# Shaping a nanobody against HisH

A phenylalanine on one of the helices of HisH, a subunit of imidazole glycerol phosphate synthase, was the most distinctive residue of the site examined here. Its aromatic ring shared the surface with leucine and isoleucine side chains, several lysines and a short loop offering backbone hydrogen bonds.

Target sequence: MVKALIVDYAAGNLFSIIKAFKYIGIDPIVSNNPKDWEKADLLVFPGQGNFSQAMLNLRNEEKDAIFRELLRKKPFLGICLGMQILFEESEEAPGVPGFGLFKGKVKKIPVNKIPHLGWNEVDLKRESTFFKNIPNRSFFYFVHSYYVDTKEDIIYGFTEYGIAFPSFIVKDNIIGVQFHPEKSSDKGVKFLSNVLEEIQKC

Starting nanobody (VHH) sequence: QLQLVESGGGLVQAGGSLRLSCTASGSTKDMGWFRQGPGKEREFVAYIDRSGSITYYADSVKGRFTISRDNAKNTLYLQMNSLKSEDTAVYYCAATTWEDDLVYVWGKGTRVTVSS

This is the structural model for those sequences.
């Protein structure tokens, strides 16, 4: 049984992601204790709150070192904010560094109507087993005012809202999505199931 | 604006039981309990969905605590049995709403002290 751990960093809404895993038949671990994170097969970073608060909660002396190590080894799913913290910095929080696993920065969406709120397509440019049995341009739920601007060769899918921004990235053990699979009905549940299936093969 | 008021905290000896309540001023979606022990970060305790049919517990309380809700009274409960000194904390009620299910509405908390 895959041990999925939801990182409790005190700023994100845990209820939806807990509910989604329970619906799939997985009993997730919810913990803010780094010792528990080390034992998980999959780390899930649920993404709500602001960039500076998330980084503040994660960058205490003990958690920072452990989390950075786990990002290099452990399968990781970053949702919305959880995708964004993998990059170097954010306009949401000037002067607050992200984890910098990938080059790039998080920028405000350059349109008048923000947040980007509602259902929108994910346009896959590369095939991925994480989207097995999910048609291209399927609709997922978005709620964000900032997007990742990166030139890293990790982008598997884009979404358009004023601009085309990365909505699905993959590199080695890291999966990032700008949408909320836990709020995206059947397609979101299928995406999470596909992630768990891929982790189980390892 | 939705308000959450916790009650039922107090001093209890280890091995004892206590029941917490959280009354909401209006309709809520999902609800849960968090706690913050002395010198510790706030941590998740238990979750219950809108219908009451889906529950989830942190490993540290599983088998000892039971979450439930009464939607007719807009009230959330936490039955705490076999209490341990490490359960000493301020317990917070949290809820999501139809308007914004991305952030919690928080109660002010109720203190539970477990003496050895």

All structures and outcomes described here were computed, and none was observed experimentally. Residues are numbered sequentially along each chain, not by an antibody scheme.

In the starting model, that phenylalanine, target F15, was surrounded by binder D30, F34, Y47, T96 and Y104. Binder F44 and Y56 lay against target I18 and V30, while binder E41 and D101 formed salt bridges with target K63 and K183, respectively. Each variant was made from the best design so far, called the reference, and compared with it.

## D to Y at position 49

Binder D49, which only grazed target K19, was replaced by tyrosine. The variant scored below the reference and was set aside. No reliable binding arrangement emerged, and the faint original contact did little to explain why. A negative charge near the lysine may have helped, or the ring may have lacked room.

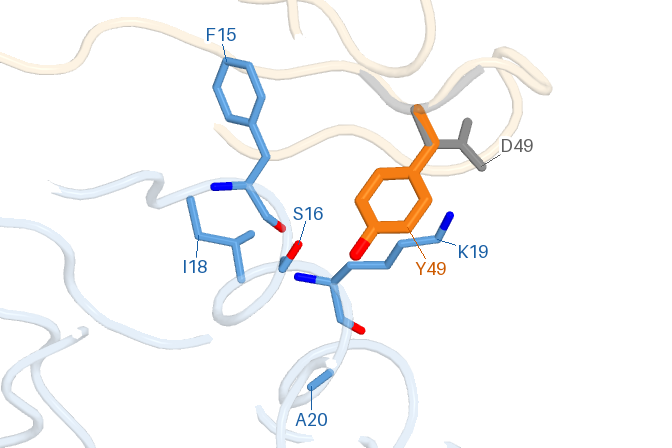
D to Y at binder position 49, overlaid on the reference pose, with the old side chain in gray, the new one in orange and target residues including F15 and K19 in blue. Here and below, any dashes link polar atoms that lie close in one sampled model; the discussion ignores those that don't recur across predictions.

## D to Q at position 101

Glutamine took the place of binder D101, which formed a salt bridge with target K183 and hydrogen-bonded through its backbone to target N13 and K183. This mutation scored below the reference, so aspartate stayed. The complex could not be modelled with confidence. A neutral amide cannot form a salt bridge, making the lost charge a likely cause.

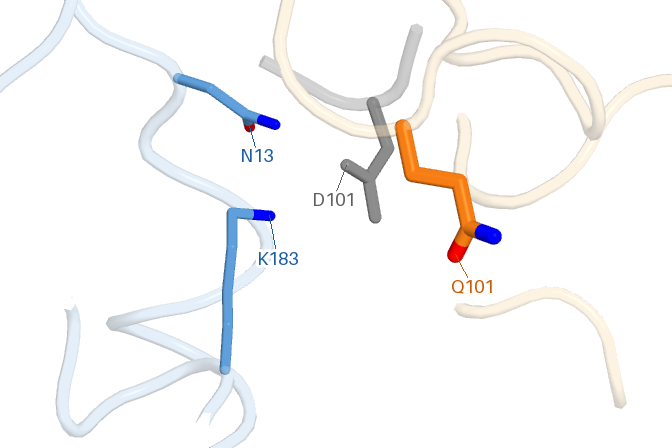
D to Q at binder position 101, overlaid on the reference pose beside target N13 and K183.

## Y to F at position 104

Binder Y104 rested against target G12, N13 and F15 and hydrogen-bonded to the backbone of target G12 and L14. Mutation to phenylalanine removed only its hydroxyl. The result scored below the reference, with no dependable placement on the target, and was dropped. An aromatic ring here probably needed its polar tip to sit well against the target backbone.

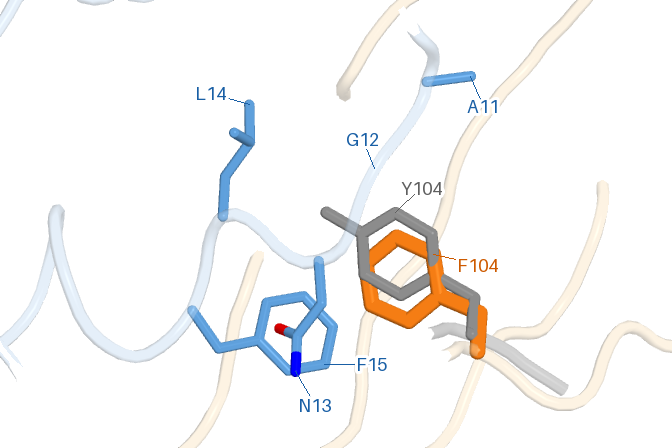
Y to F at binder position 104, with target residues A11 through F15.

## Y to F at position 56

The same substitution was made at binder Y56, which contacted target I18, P28 and V30 and hydrogen-bonded to the backbone of the latter two. The variant scored above the reference and replaced it.

Binder F56 kept the nonpolar contacts without the hydrogen bonds. A hydroxyl must shed water to enter an interface, and here its bonds may not have repaid that cost. The contrast with position 104 showed that a hydrogen bond in a model does not by itself reveal what a group is worth.

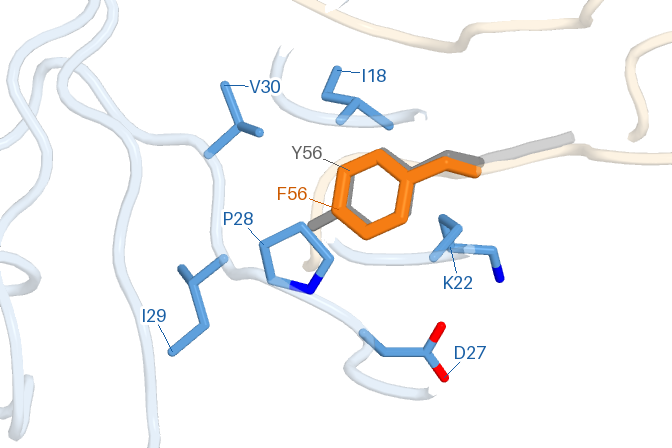
Y to F at binder position 56, near target I18, P28 and V30.

## D to V at position 30

In the new reference, binder D30 touched target F15 and formed a salt bridge with target K19. With valine in its place, the design scored far below the reference and was discarded. It had no well-defined bound position, suggesting that a nonpolar group beside the target's ring could not make up for losing the charge pair.

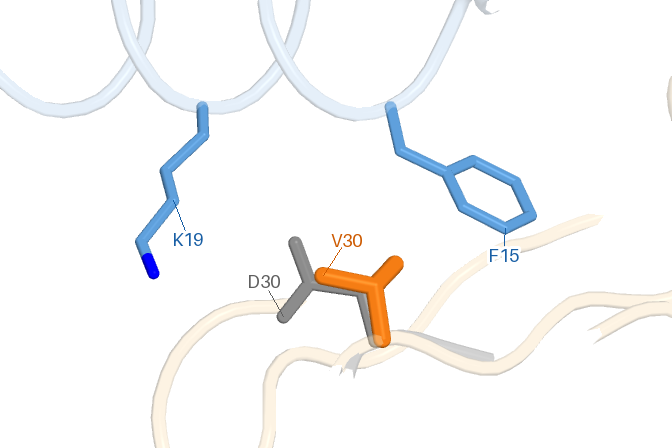
D to V at binder position 30, overlaid on the reference pose with target F15 and K19.

## Y to I at position 104

Isoleucine replaced binder Y104, which at this stage contacted target N13 and F15 and hydrogen-bonded to the backbone of target L14. The variant scored below the reference, and tyrosine was retained.

Binder I104 touched target G12 and F15 but made no hydrogen bond. Elsewhere, binder F44 lost contact with target L14, binder E41 gained a hydrogen bond to target N32, and binder F56 reached target K22 and D27. These additions apparently did not offset a poorer fit at the loop.

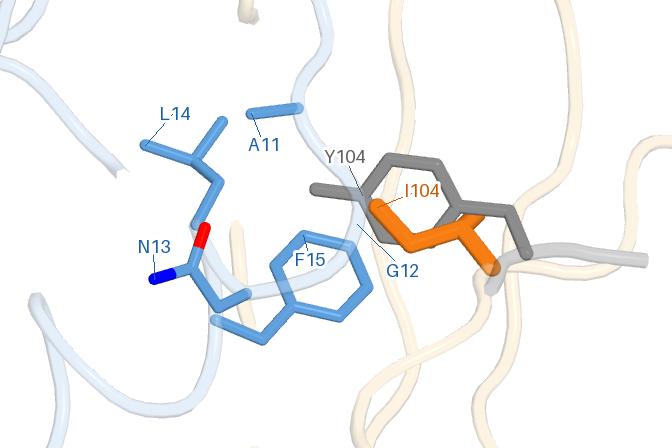
Y to I at binder position 104, beside target G12, N13, L14 and F15.

## L to N at position 102

Binder L102 lay against target V143 and K183 and was changed to asparagine, a polar residue of similar size. Scoring above the reference, this variant was carried forward with both F56 and N102.

The asparagine still touched target V143 and added hydrogen bonds to target Y141 and K183. An amide probably suited this partly polar surface because it could occupy much the same space as leucine while also engaging its polar neighbours.

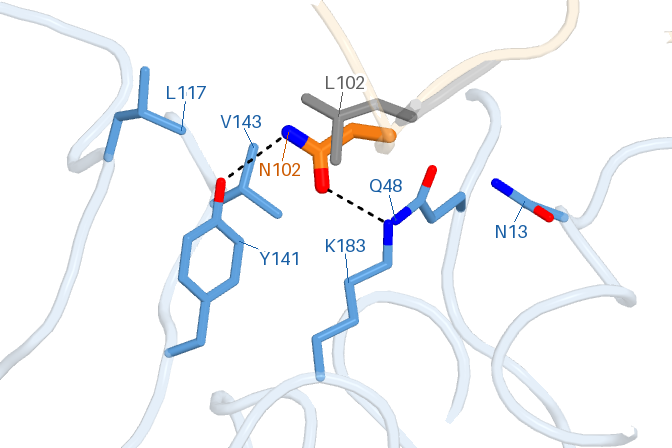
L to N at binder position 102, among target Y141, V143 and K183.

## Y to L at position 104

Leucine was substituted for binder Y104, still in contact with target N13 and F15 and bonded to the backbone of target L14. The variant scored about level with the reference, which stayed in place.

Binder L104 touched target G12 and F15, and binder F44 lost its contact with target L14. Tyrosine's hydrogen bonding therefore seemed dispensable given a suitable aliphatic shape. Isoleucine had touched the same residues, so contacts alone did not explain the difference. Leucine branches farther from the backbone and may have fitted more easily, although the two were compared with different references.

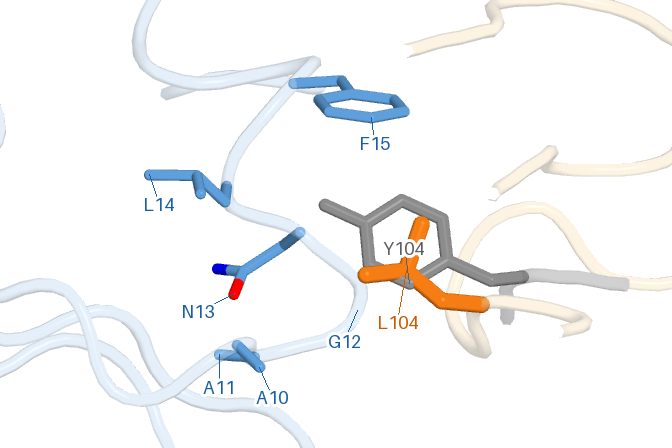
Y to L at binder position 104, with target residues A10 through F15.

## Y to V at position 47

Binder Y47, whose ring spanned target F15 and I18, was mutated to valine. The design scored below the reference and was not kept. Binder V47 still met target F15 but no longer reached I18, so the shorter side chain probably left part of this hydrophobic helix face uncovered.

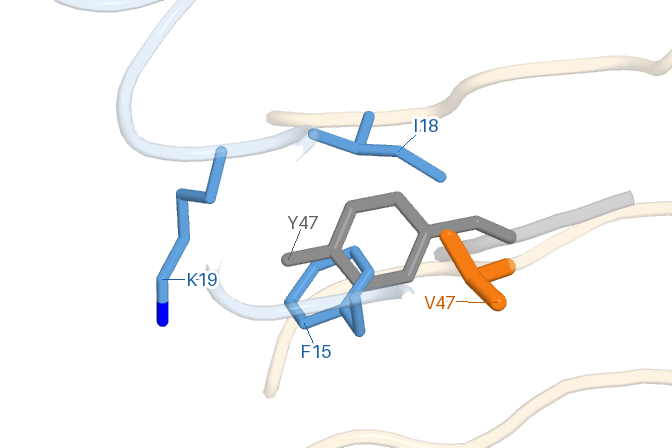
Y to V at binder position 47, facing target F15, I18 and K19.

## T to L at position 96

Binder T96 made only glancing contact with target N13 and F15. Its mutation to leucine scored above the reference, and the new reference carried F56, N102 and L96.

The leucine settled against target F15, and binder A94 also came into contact with that ring. A longer, wholly nonpolar side chain probably enclosed the phenylalanine more completely than threonine had.

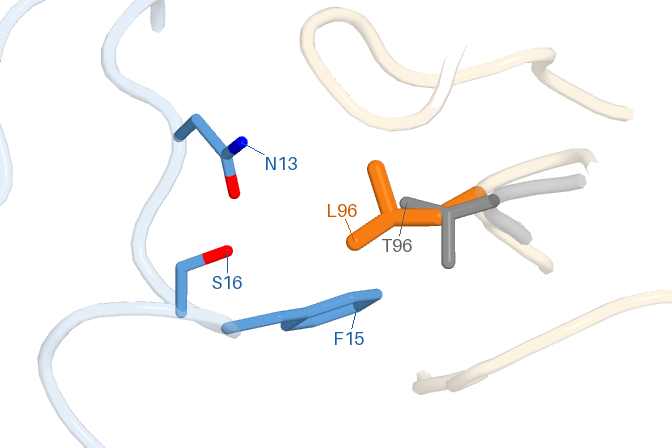
T to L at binder position 96, near target N13, F15 and S16.

## D to K at position 30

Lysine reversed the charge of binder D30, the neighbour of target F15 and salt-bridge partner of target K19. This variant scored far below the reference and was dropped. No trustworthy complex was obtained. The mutation likely exchanged an attraction for a repulsion between lysines, though the valine variant suggested that losing aspartate was costly even without a reversal.

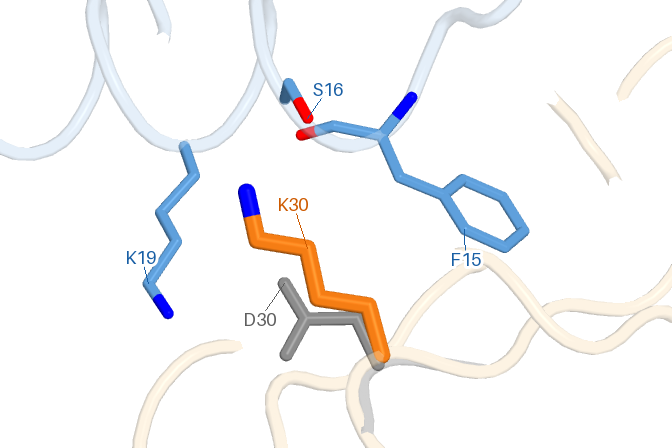
D to K at binder position 30, overlaid on the reference pose with target F15, S16 and K19.

## L to P at position 96

Proline replaced binder L96, which leaned on target F15. The result scored below the reference, so leucine remained.

Binder P96 still touched target F15, and binder Y104 gained a hydrogen bond to that residue's backbone. However, binder D101 lost its backbone hydrogen bond to target K183, while binder N102 lost both its backbone bond to target N13 and its contact with target V143. Proline restricts backbone geometry and may have shifted the downstream part of this binder loop.

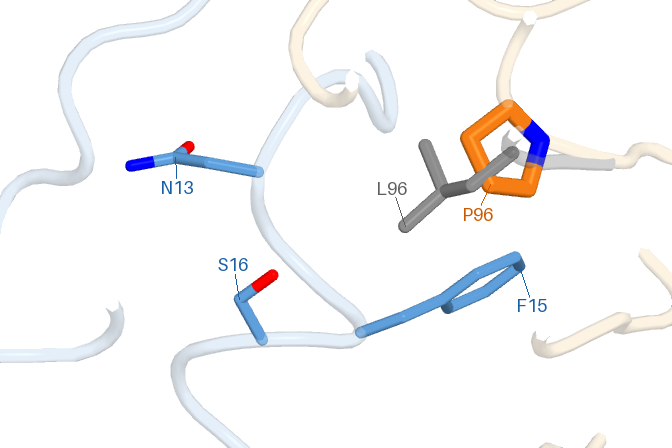
L to P at binder position 96, beside target N13, F15 and S16.

## G to Q at position 32

Binder G32, which just brushed target F15, was changed to glutamine. The variant scored far below the reference and was set aside, with its position on the target unresolved. Glycine has only a hydrogen for a side chain, and glutamine may have crowded the space that the target's ring occupied. A residue can make little contact and still matter by leaving room.

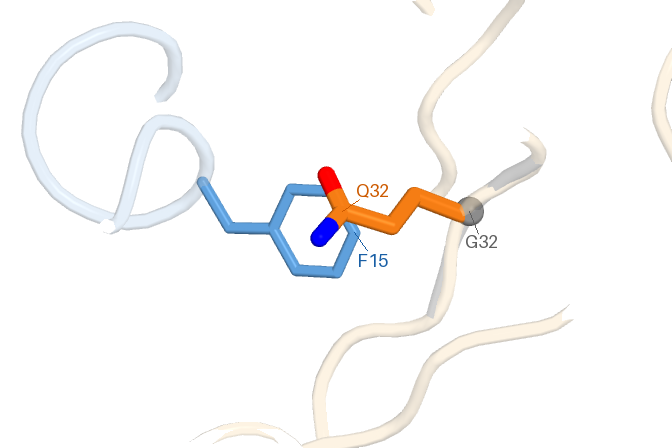
G to Q at binder position 32, overlaid on the reference pose next to target F15.

## Y to S at position 104

In the current reference, binder Y104 hydrogen-bonded to the backbone of target G12 and L14 and lay against target N13 and F15. Serine at this position scored far below the reference and was not adopted.

Binder S104 merely skimmed target N13, and binder N102 lost its backbone hydrogen bond to that residue. Although serine has a hydroxyl, it was probably too short to reach tyrosine's partners and too small to supply the nonpolar contact that leucine had offered.

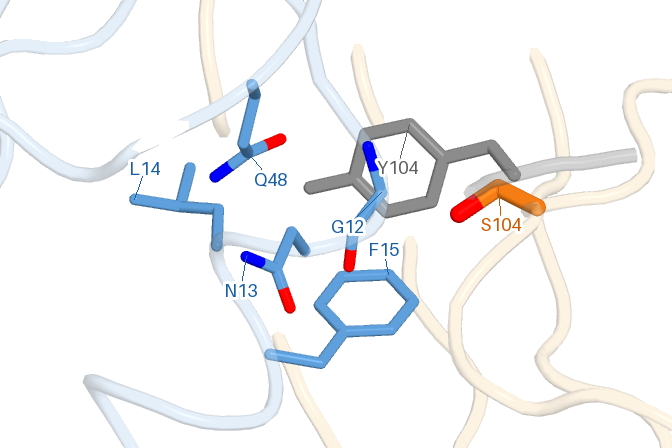
Y to S at binder position 104, with target G12, N13, L14 and F15.

## Y to Q at position 47

Glutamine replaced binder Y47 over target F15 and I18. This design scored far below the reference, leaving tyrosine in place, and yielded no convincing bound structure. Valine had at least preserved a nonpolar contact with target F15, whereas a polar amide was presumably a poor match for either hydrophobic side chain.

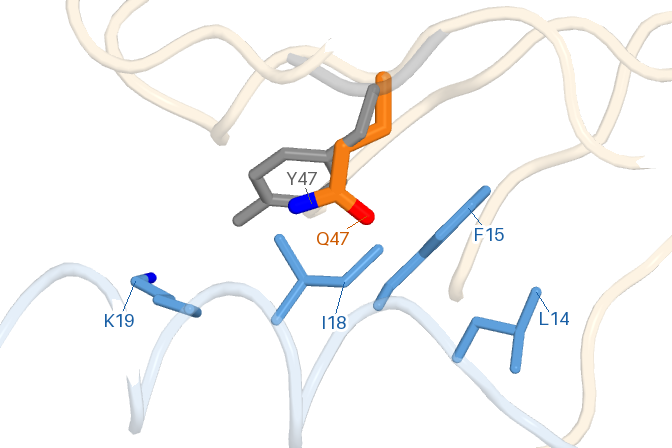
Y to Q at binder position 47, overlaid on the reference pose near target F15 and I18.

## Y to V at position 104

Binder Y104, with its contacts along target G12 through F15, was mutated to valine. The variant scored below the reference and was not retained.

Binder V104 contacted only target G12, and the backbone hydrogen bond from binder N102 to target N13 disappeared. Valine seemed to supply some of the packing that serine lacked, but without leucine's reach to target F15.

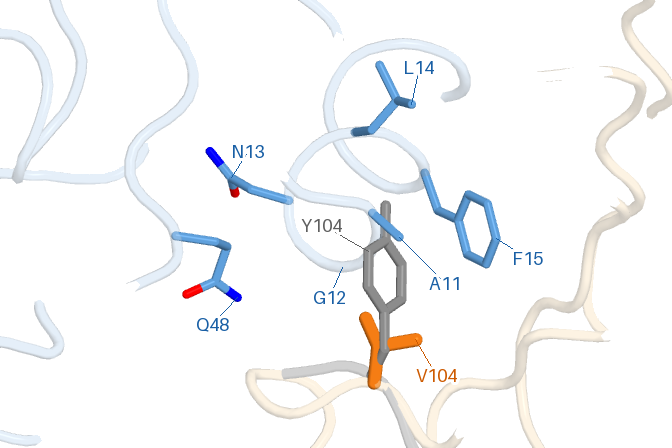
Y to V at binder position 104, near target G12, N13 and F15.

## D to I at position 30

Isoleucine was substituted for binder D30, which bordered target F15 and paired with target K19. The design scored far below the reference, so aspartate was kept. Its binding arrangement remained uncertain. Together with valine and lysine, it pointed to the negative charge facing target K19 as the likely contribution of this position.

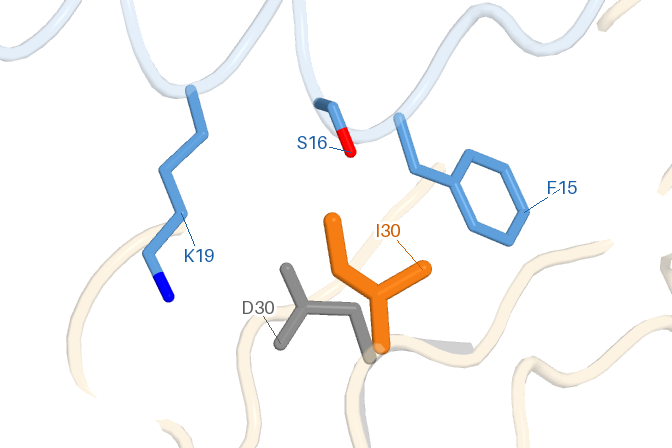
D to I at binder position 30, overlaid on the reference pose beside target F15, S16 and K19.

## The final design and the target's preferences

The best design combined Y to F at position 56, L to N at position 102 and T to L at position 96. It scored far above the starting nanobody, and its interface was predicted with confidence.

Final sequence: QLQLVESGGGLVQAGGSLRLSCTASGSTKDMGWFRQGPGKEREFVAYIDRSGSITFYADSVKGRFTISRDNAKNTLYLQMNSLKSEDTAVYYCAALTWEDDNVYVWGKGTRVTVSS

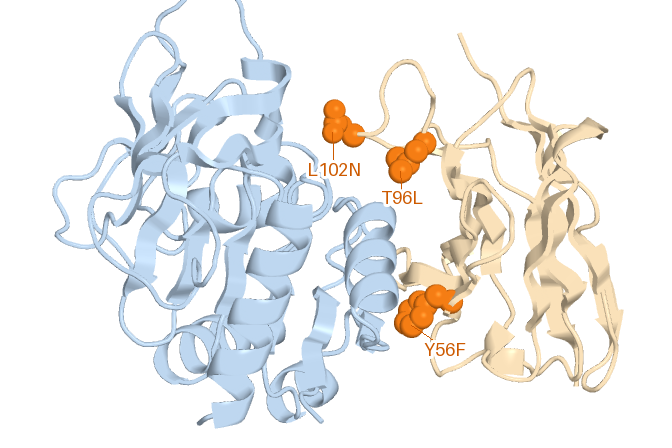
The whole final complex, with the target in pale blue, the binder in pale orange and the side chains that differ from the start as orange spheres.

The predictions favored a largely nonpolar enclosure for target F15, built from binder F34, Y47, A94, L96 and Y104, with binder G32 apparently leaving room for the ring. Binder F44 and F56 extended the hydrophobic contact over target I18 and V30, where position 56 did better without a hydroxyl. Binder position 104 favored tyrosine, which combined packing with hydrogen bonds to the target backbone, although leucine scored about as well.

Around this centre, the predictions favored aspartate at binder positions 30 and 101, opposite target K19 and K183. They also preferred asparagine at binder position 102, which in the final model hydrogen-bonded to target K183 and, through its backbone, to target N13. They disfavored removing either acidic partner, placing tyrosine at binder position 49, glutamine at 32 or proline at 96, and trading the ring at 47 for a small or polar side chain. At binder position 104, the residues to avoid were phenylalanine, isoleucine, valine and especially serine.